# Fitting an antibody to the strands of an ArsR family regulator

This site on an ArsR family transcriptional regulator poses a problem of mixed chemistry. Its strands and adjoining loops set glutamates and arginines beside small nonpolar patches of alanine, valine and proline. An antibody must cover those patches without leaving buried charges or backbone groups short of partners.

Target sequence: MIVFAEAADEPPIDALSELPPSAKLVYKVLEYDAPLTQSQLRDRTRLTKRTTRHALSILADANVVAEEVYPPDARMRQYRPVGGGIDDDPQVG

Starting antibody Fv: VH: EVQLVESGGGVVQPGGSLRLSCVASGFTFRRYDMNWVRQAPGKGLEWVAFVYYRSSKKYYAESVRGRFTISRDDSKNTVFLQMDSLRPEDTAIYYCAKTIGYIRGRWLNNVFDHWGQGTLVTVSS VL: QSALTQPASVSGSPGQSITISCTGTSSDVGYLYSASWYRQHPGEAPKAIIFDVSKRLSGISNRFSGSKFGNTASLTISGLQAEDEADYYCAALGKNNETLFGGGTKVTVL

Predicted structure:
């Protein structure tokens, strides 16, 4: 059974306040301009490749970012903030 | 229960305009991307337009680019399709569709888990 | 012209299995790695049945299964029943942020 995340509402302010500055910056940029690839995030934040990947990993572990395919090149990913909502388990009703 | 209710279809002459509306309920509308998909009589499905949550990005099928405008009003849980310079080949049932959204850290954009009943647009003289 | 090719029709007898193919026509069409399938009964809106190649949506019978090999996605309906008579569409992401639908397959239950 796929566990449905409790991010049905806006991400909790406390969860975001606990994040490192680089993750907060990446999250804020995504709030304005998602979807963005890692390269586009680097351009906007001026963070390094490693720092950007780490920030996204932190945001993913906190369930406040999701990845999606980058259509022009399906090997790449782009990212969006998870806006909550009800994410039904498509395998179980 | 998720519901999507389209309205605004009708009969117009070529070159005319229509504005379609889709009112959503049963989910947190502002967090989901919304699509319009059409189906000409006796034909298959054709994706028309896509609006990202918070209207951050909009995409259009080449067949409607420059003539149709998708938009949303999150305060009213409504997505719109403004259709200008209508042509006979735009005749179709127009469906509003919601993306399935977030699954295990992934966002799936080509999965429309809920559809409205559709509204008929007829472009003829 | 559809960028995803499906057979125009497939038929089977009750209780049998049928398979509907969906083949991408170009490597630039977007990969079928997250292909989805829709069923449409006459006079009704489409209903999603399969997403992410092989995962069933809630309420969809386990008689429906999906798979992919190379540039072809497949929908298999086992234990064919009269209610399965409908049009079926595959979908995938296109290179230009569009959703591409196949041309549709009419399933007839004999």
């Amino acid at each position: 059974m796929i566990v449905f995340a409790e991010a049905a509402d806006e991400p909790p302010i406390d969860a975001l306040s606990e994040l490192p500055p680089s993750a907060k910056l990446v999250y804020k940029v995504l709030e304005y301009d998602a979807p963005l690839t890692q390269s586009q995030l680097r351009d906007r934040t001026r963070l390094t490749k490693r720092t950007t990947r780490h920030a996204l990993s932190i945001l993913a572990d906190a369930n406040v970012v999701a990845e999606e395919v980058y259509p022009p090149d399906a090997r790449m990913r782009q990212y969006r903030p998870v806006g909550g909502g009800i994410d039904d388990d498509p395998q179980v009703g | 229960e998720v519901q999507l209710v389209e309205s605004g279809g009708g009969v117009v002459q070529p070159g005319g305009s229509l504005r379609l509306s889709c009112v959503a309920s049963g989910f947190t509308f502002r967090r989901y991307d919304m699509n319009w998909v059409r189906q000409a009589p006796g034909k298959g499905l054709e994706w028309v337009a896509f609006v990202y949550y918070r209207s951050s990005k909009k995409y259009y099928a080449e067949s409607v680019r420059g003539r149709f405008t998708i938009s949303r009003d999150d305060s009213k849980n409504t997505v719109f399709l403004q259709m200008d310079s209508l042509r006979p080949e735009d005749t179709a049932i127009y469906y509003c569709a919601k993306t399935i959204g977030y699954i295990r850290g992934r966002w799936l954009n080509n999965v429309f888990d809920h559809w409205g009943q559709g509204t008929l647009v007829t472009v003829s003289s | 012209q559809s960028a995803l090719t499906q057979p125009a029709s497939v038929s089977g007898s009750p209780g049998q299995s049928i398979t509907i193919s969906c083949t991408g026509t170009s490597s630039d069409v977007g990969y079928l790695y997250s292909a989805s399938w829709y069923r449409q009964h006459p006079g009704e809106a489409p209903k999603a049945i399969i997403f992410d190649v092989s995962k069933r949506l809630s309420g969809i019978s386990n008689r429906f299964s999906g798979s992919k090999f190379g540039n072809t996605a497949s929908l298999t309906i086992s234990g064919l029943q009269a209610e399965d008579e409908a049009d079926y569409y595959c979908a995938a992401l296109g290179k230009n942020n569009e959703t591409l639908f196949g041309g549709g397959t009419k399933v007839t239950v004999l």

Every structure here is a prediction, and each effect comes from comparing computed interfaces, not from measurement. Antibody residues are marked HC (heavy chain) or LC (light chain), and unmarked residues belong to the target. Numbering runs sequentially along each chain.

The starting design is our first incumbent, the best design so far. HC D33 forms a salt bridge with R80, HC Y52 and HC N109 hydrogen-bond to E68, and HC G105 and HC W107 pair backbone to backbone with E67. The light chain covers V69 and P71.

## 1. HC Y52->D and LC F51->M

HC Y52, in CDR-H2, lies against P35 and R80 while bonding to E68; framework residue LC F51 has no stable target contact. The pair is expected to reduce affinity and is dropped. LC M51 reaches P90, but HC D52 holds none of the tyrosine's contacts, and LC Y33 leaves V69. A short carboxylate is probably a poor substitute for the ring, especially near acidic E68.

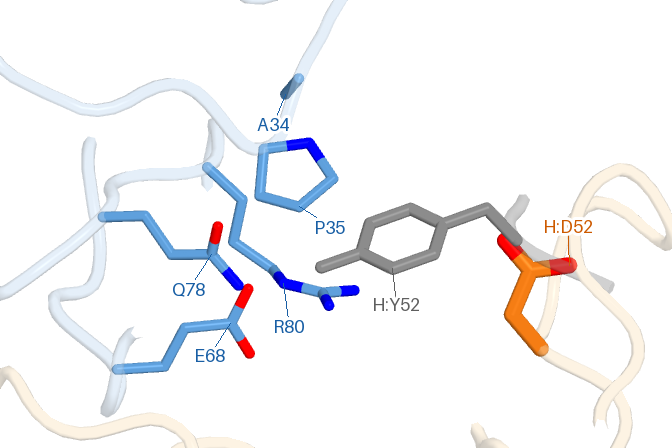
HC Y52->D, with the old side chain gray, the new one orange, and target residues including P35, E68 and R80 blue. Here and below, any dashes link polar atoms that lie close in one sampled model; the description keeps to bonds found in a majority of the models.

## 2. HC G101->R and LC N97->Y

HC G101, in CDR-H3, has no regular partner on the target, while LC N97, in CDR-L3, rests on P71. The combination is predicted to be neutral, so the incumbent stays. LC Y97 spans P71 and P72, and HC R101 grazes V82, G83 and D88. The shifted pose also brings HC R106 near R77, where repulsion may cancel any gain.

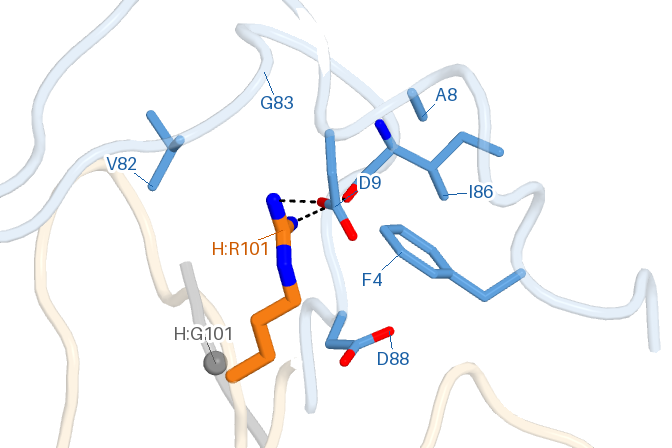
HC G101->R near target V82, G83 and D88.

## 3. HC G101->R and LC Y33->F

The same glycine mutation now comes with removal of the hydroxyl from LC Y33, a CDR-L1 residue that sits against V69. This is expected to hurt badly, and neither mutation is kept. No reliable pose emerges. Since the arginine is tolerated in trial 2, suspicion falls on the lost hydroxyl, although the incumbent's contacts do not explain why it would matter.

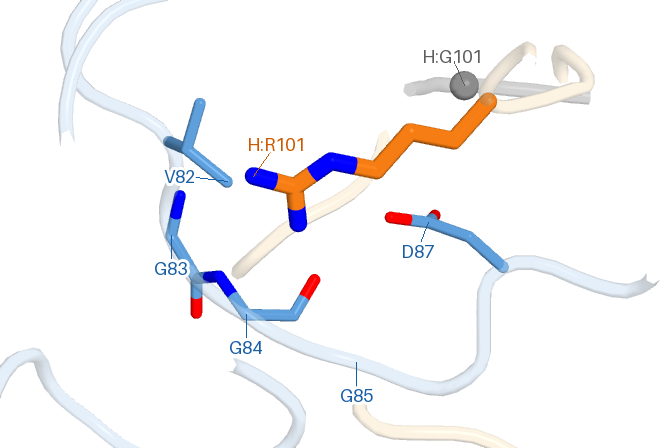
HC G101->R laid onto the earlier design's pose, beside target V82, G83 and D87.

## 4. HC S55->I and HC Y102->V

HC S55, in CDR-H2, makes no lasting contact, whereas HC Y102, in CDR-H3, covers A66 and V82. Together the mutations are expected to enhance affinity, and both enter the incumbent. HC I55 settles against A34 and P81, while HC V102 only brushes the tyrosine's former partners.

As the pose adjusts, HC Y53 bonds to the G83 backbone, and HC R54 trades its bond to the E31 backbone for a salt bridge with E31 and a hydrogen bond to Y27. Covering a nonpolar patch plausibly seats CDR-H2 better, but the smaller residue at HC 102 may also permit the movement.

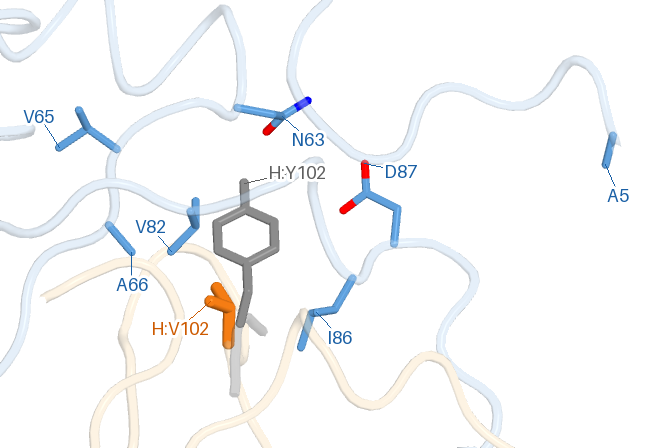
HC Y102->V among target residues including A66, V82 and I86.

## 5. LC G94->R

LC G94, in CDR-L3, just grazes P71. Arginine here is predicted to be neutral and is not adopted. It finds no stable partner, and the pose shifts: HC Y52 gains a bond to Q78 and HC Y53 one to the P81 backbone, while HC R54 loses Y27 and E31. These exchanges seem to balance.

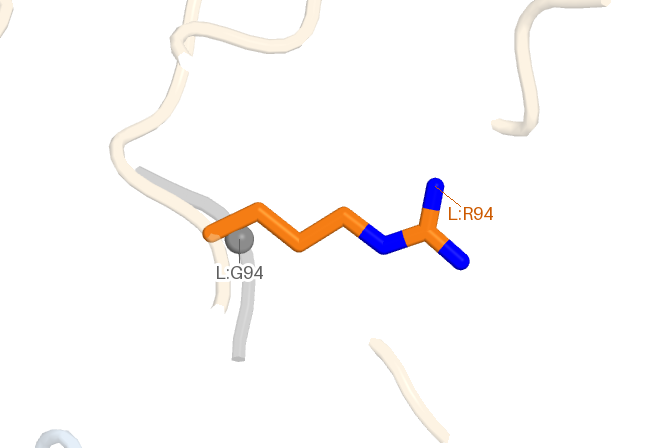
LC G94->R, with the old binder laid onto the new pose and no target residue close enough to draw.

## 6. HC Y53->L and LC S58->R

HC Y53 leans on R80 and bonds to the G83 backbone; LC S58, in CDR-L2, does not engage the target. The prediction is that this pair is deleterious, leaving the incumbent unchanged. HC L53 retains R80 but loses the G83 bond, and the contacts of HC R54 with Y27 and HC I55 with P81 also go. LC R58 gains packing and a backbone bond with Q91, apparently too little to offset a loosened CDR-H2.

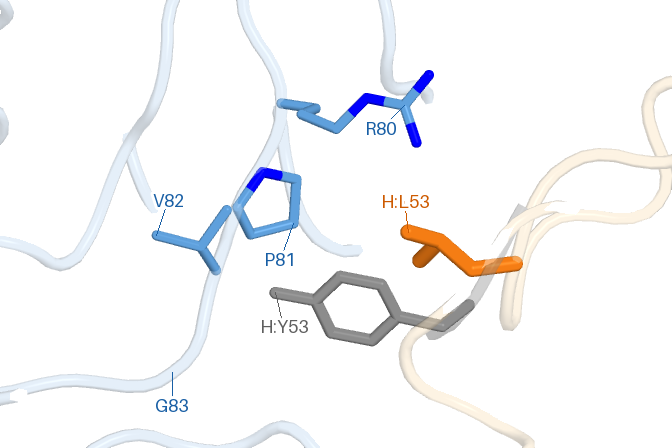
HC Y53->L beside target R80, P81, V82 and G83.

## 7. HC D33->E and HC Y52->L

Both old residues meet R80: HC D33, in CDR-H1, through its charge, and HC Y52 through packing that extends to P35, alongside its bond to E68. Replacing them is expected to reduce affinity sharply, and the variant is discarded. Its pose is uncertain. Glutamate keeps the charge but adds length, and leucine cannot bond to E68, so the arrangement around R80 may be disturbed from both sides.

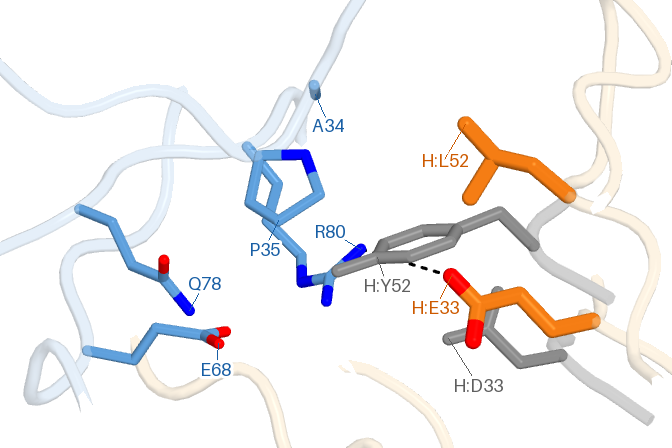
HC Y52->L and HC D33->E near target P35, E68 and R80.

## 8. HC Y53->K and HC I55->K

HC Y53 contacts R80 and G83, and HC I55 covers A34 and P81. The lysines are predicted to be strongly deleterious, so the incumbent stands. The complex cannot be placed with confidence. My reading is that they bring positive charge too near R80 while giving up nonpolar packing.

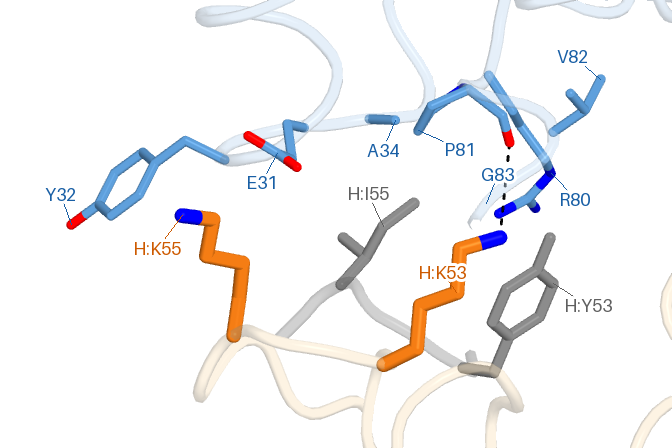
HC Y53->K and HC I55->K with target A34, R80, P81 and G83.

## 9. HC R31->H and HC Y32->H

In the incumbent's CDR-H1, HC R31 rests against G83 and HC Y32 skims Q91. The double histidine is expected to hurt and is set aside. HC H31 has no stable contact and HC H32 only brushes D88, although HC I100 picks up P90. Histidine may simply lack the arginine's reach.

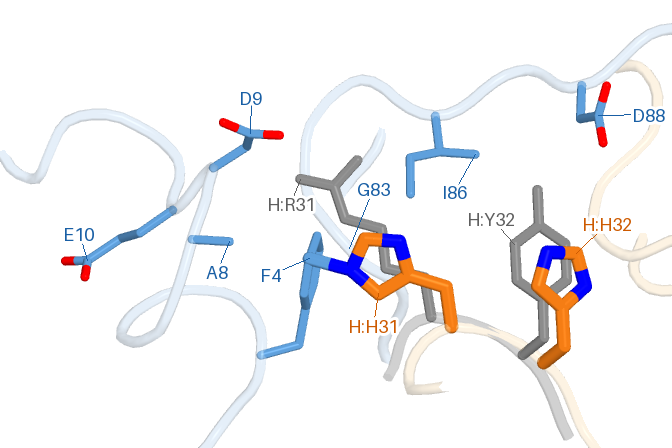
HC R31->H and HC Y32->H near target D9, G83 and D88.

## 10. HC K57->I and LC L93->I

HC K57, in CDR-H2, bonds to the A34 backbone and lies along P35; LC L93, in CDR-L3, covers V69 and P71. These mutations are expected to reduce affinity, and neither is carried forward. HC I57 keeps only a glancing contact with A34, as does LC I93 with P71, and HC N109 loses its bond to E68. Isoleucine branches close to the backbone and has no side-chain donor, so it probably reproduces neither leucine's fit nor lysine's bond.

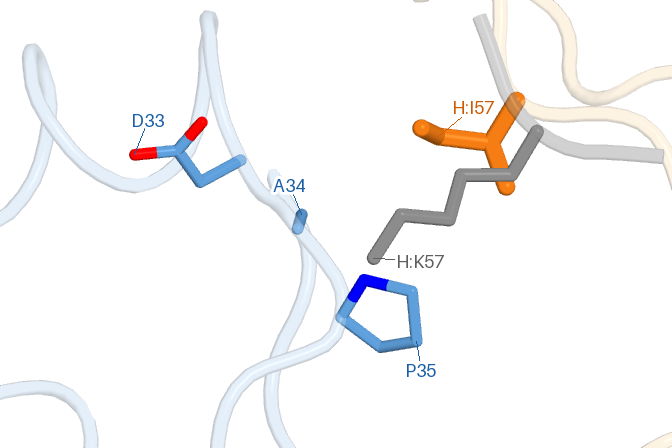
HC K57->I beside target D33, A34 and P35.

## 11. HC R106->L and HC D113->S

Within CDR-H3, HC R106 lies against E67, while HC D113 has no persistent target contact. A strongly deleterious effect is predicted, and the incumbent remains. There is no dependable pose to inspect. Leucine removes a positive charge beside a glutamate, and serine could alter the base of the loop; either might be responsible.

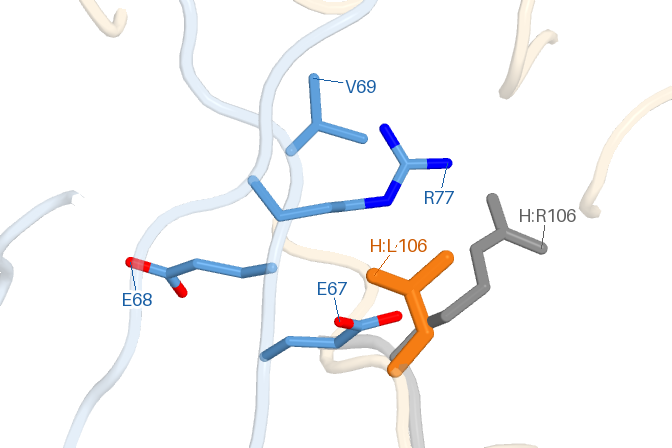
HC R106->L with target E67, E68, V69 and R77.

## 12. HC Y52->A and LC L93->E

HC Y52 engages P35, E68 and R80, and LC L93 sits on V69 and P71. This pair is expected to hurt severely and is rejected. No trustworthy pose results, but alanine would likely leave a gap where the ring was, and glutamate would put a charge against a nonpolar patch.

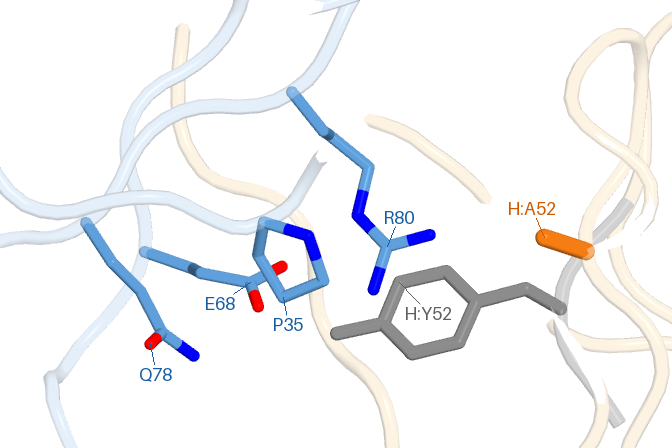
HC Y52->A among target P35, E68, Q78 and R80.

## 13. HC K98->R and LC N97->V

HC K98, at the base of CDR-H3, has no regular target partner; LC N97 rests on P71. The mutations are expected to reduce affinity greatly, so both are dropped. The pose shifts, yet HC R98 still does not engage the target and LC V97 still meets P71. The contacts do not explain this loss, though an effect on loop shape is possible.

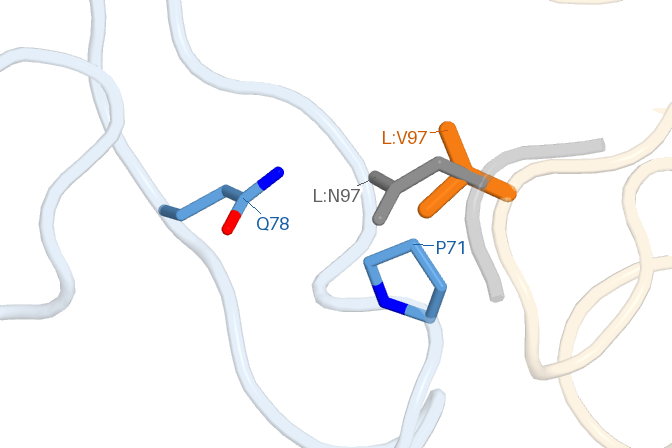
LC N97->V near target P71 and Q78.

## 14. HC K98->Y and HC V102->F

Aromatic rings replace HC K98, which lacks a stable target contact, and HC V102, which lightly touches A66 and V82. The variant is predicted to be highly deleterious and does not displace the incumbent. Its pose is unresolved. The starting design accommodates a ring at HC 102, and both variants at HC 98 fare badly, so I suspect the lysine supports CDR-H3, though it is not tested alone.

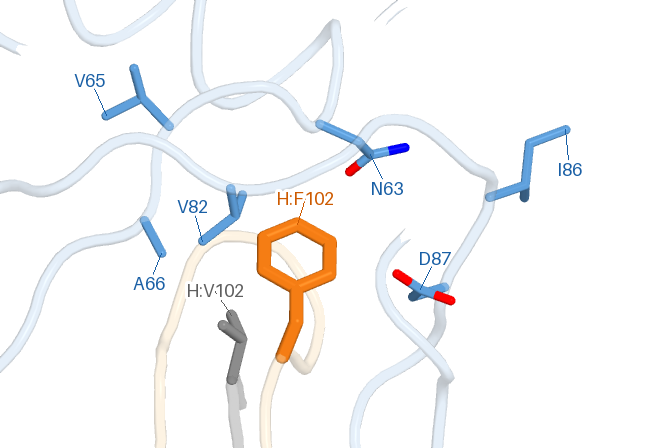
HC V102->F near target A66, V82 and I86.

## 15. HC W107->I

HC W107, in CDR-H3, pairs its backbone with E67 and lays its side chain against R80 and V82. This single mutation is predicted to be beneficial and joins the incumbent. HC I107 preserves the backbone bond and the R80 contact, and now meets A66 in place of V82. HC Y53 also gains a backbone hydrogen bond to R80. A compact aliphatic group probably fits this strand surface better than the broad indole.

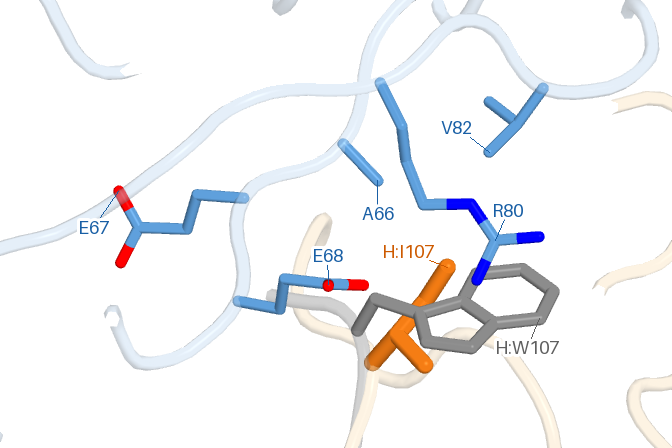
HC W107->I with target A66, E67, R80 and V82.

## The final design and what the target favors

The best design carries HC S55->I, HC Y102->V and HC W107->I. Together they are expected to enhance affinity greatly over the start, with moderate confidence in the modelled interface.

Final sequence: VH: EVQLVESGGGVVQPGGSLRLSCVASGFTFRRYDMNWVRQAPGKGLEWVAFVYYRISKKYYAESVRGRFTISRDDSKNTVFLQMDSLRPEDTAIYYCAKTIGVIRGRILNNVFDHWGQGTLVTVSS VL: QSALTQPASVSGSPGQSITISCTGTSSDVGYLYSASWYRQHPGEAPKAIIFDVSKRLSGISNRFSGSKFGNTASLTISGLQAEDEADYYCAALGKNNETLFGGGTKVTVL

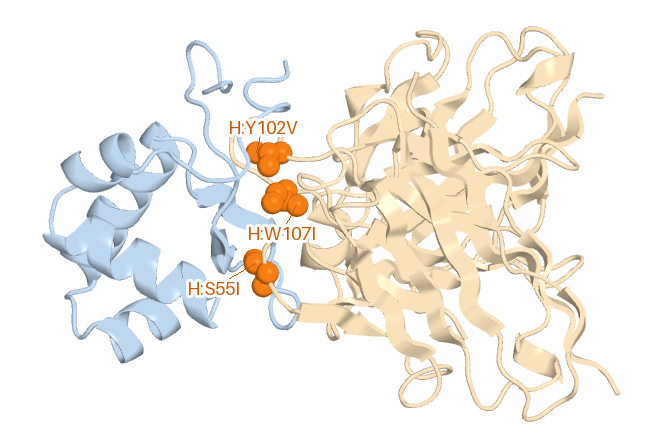
The whole final complex, with the target pale blue, the binder pale orange and side chains that differ from the start as orange spheres.

The predictions favor a binder organized around R80, with aspartate at HC 33 for the salt bridge and tyrosines at HC 52 and HC 53 for packing and hydrogen bonds. Nearby, arginine at HC 54 pairs with Y27 and E31, isoleucine at HC 55 covers A34 and P81, and lysine at HC 57 lies along P35. In CDR-H3, they favor backbone pairing with E67 through HC 105 and HC 107, with an arginine between them and compact aliphatic residues at HC 102 and HC 107. On the light chain, LC Y33 and LC L93 cover V69, the tyrosine also bonds to R77, and LC N97 meets P71.

Only the preference for isoleucine at HC 107 is isolated by a single mutation; the rest is inferred from contacts and paired changes. With that caution, the predictions argue against removing the HC Y52 ring, placing charges on the nonpolar patches, adding lysines near R80, or altering HC K98 and HC D113 at the base of CDR-H3. New contacts with the target's tail at P90 or Q91 do not appear to compensate for losses at the main site.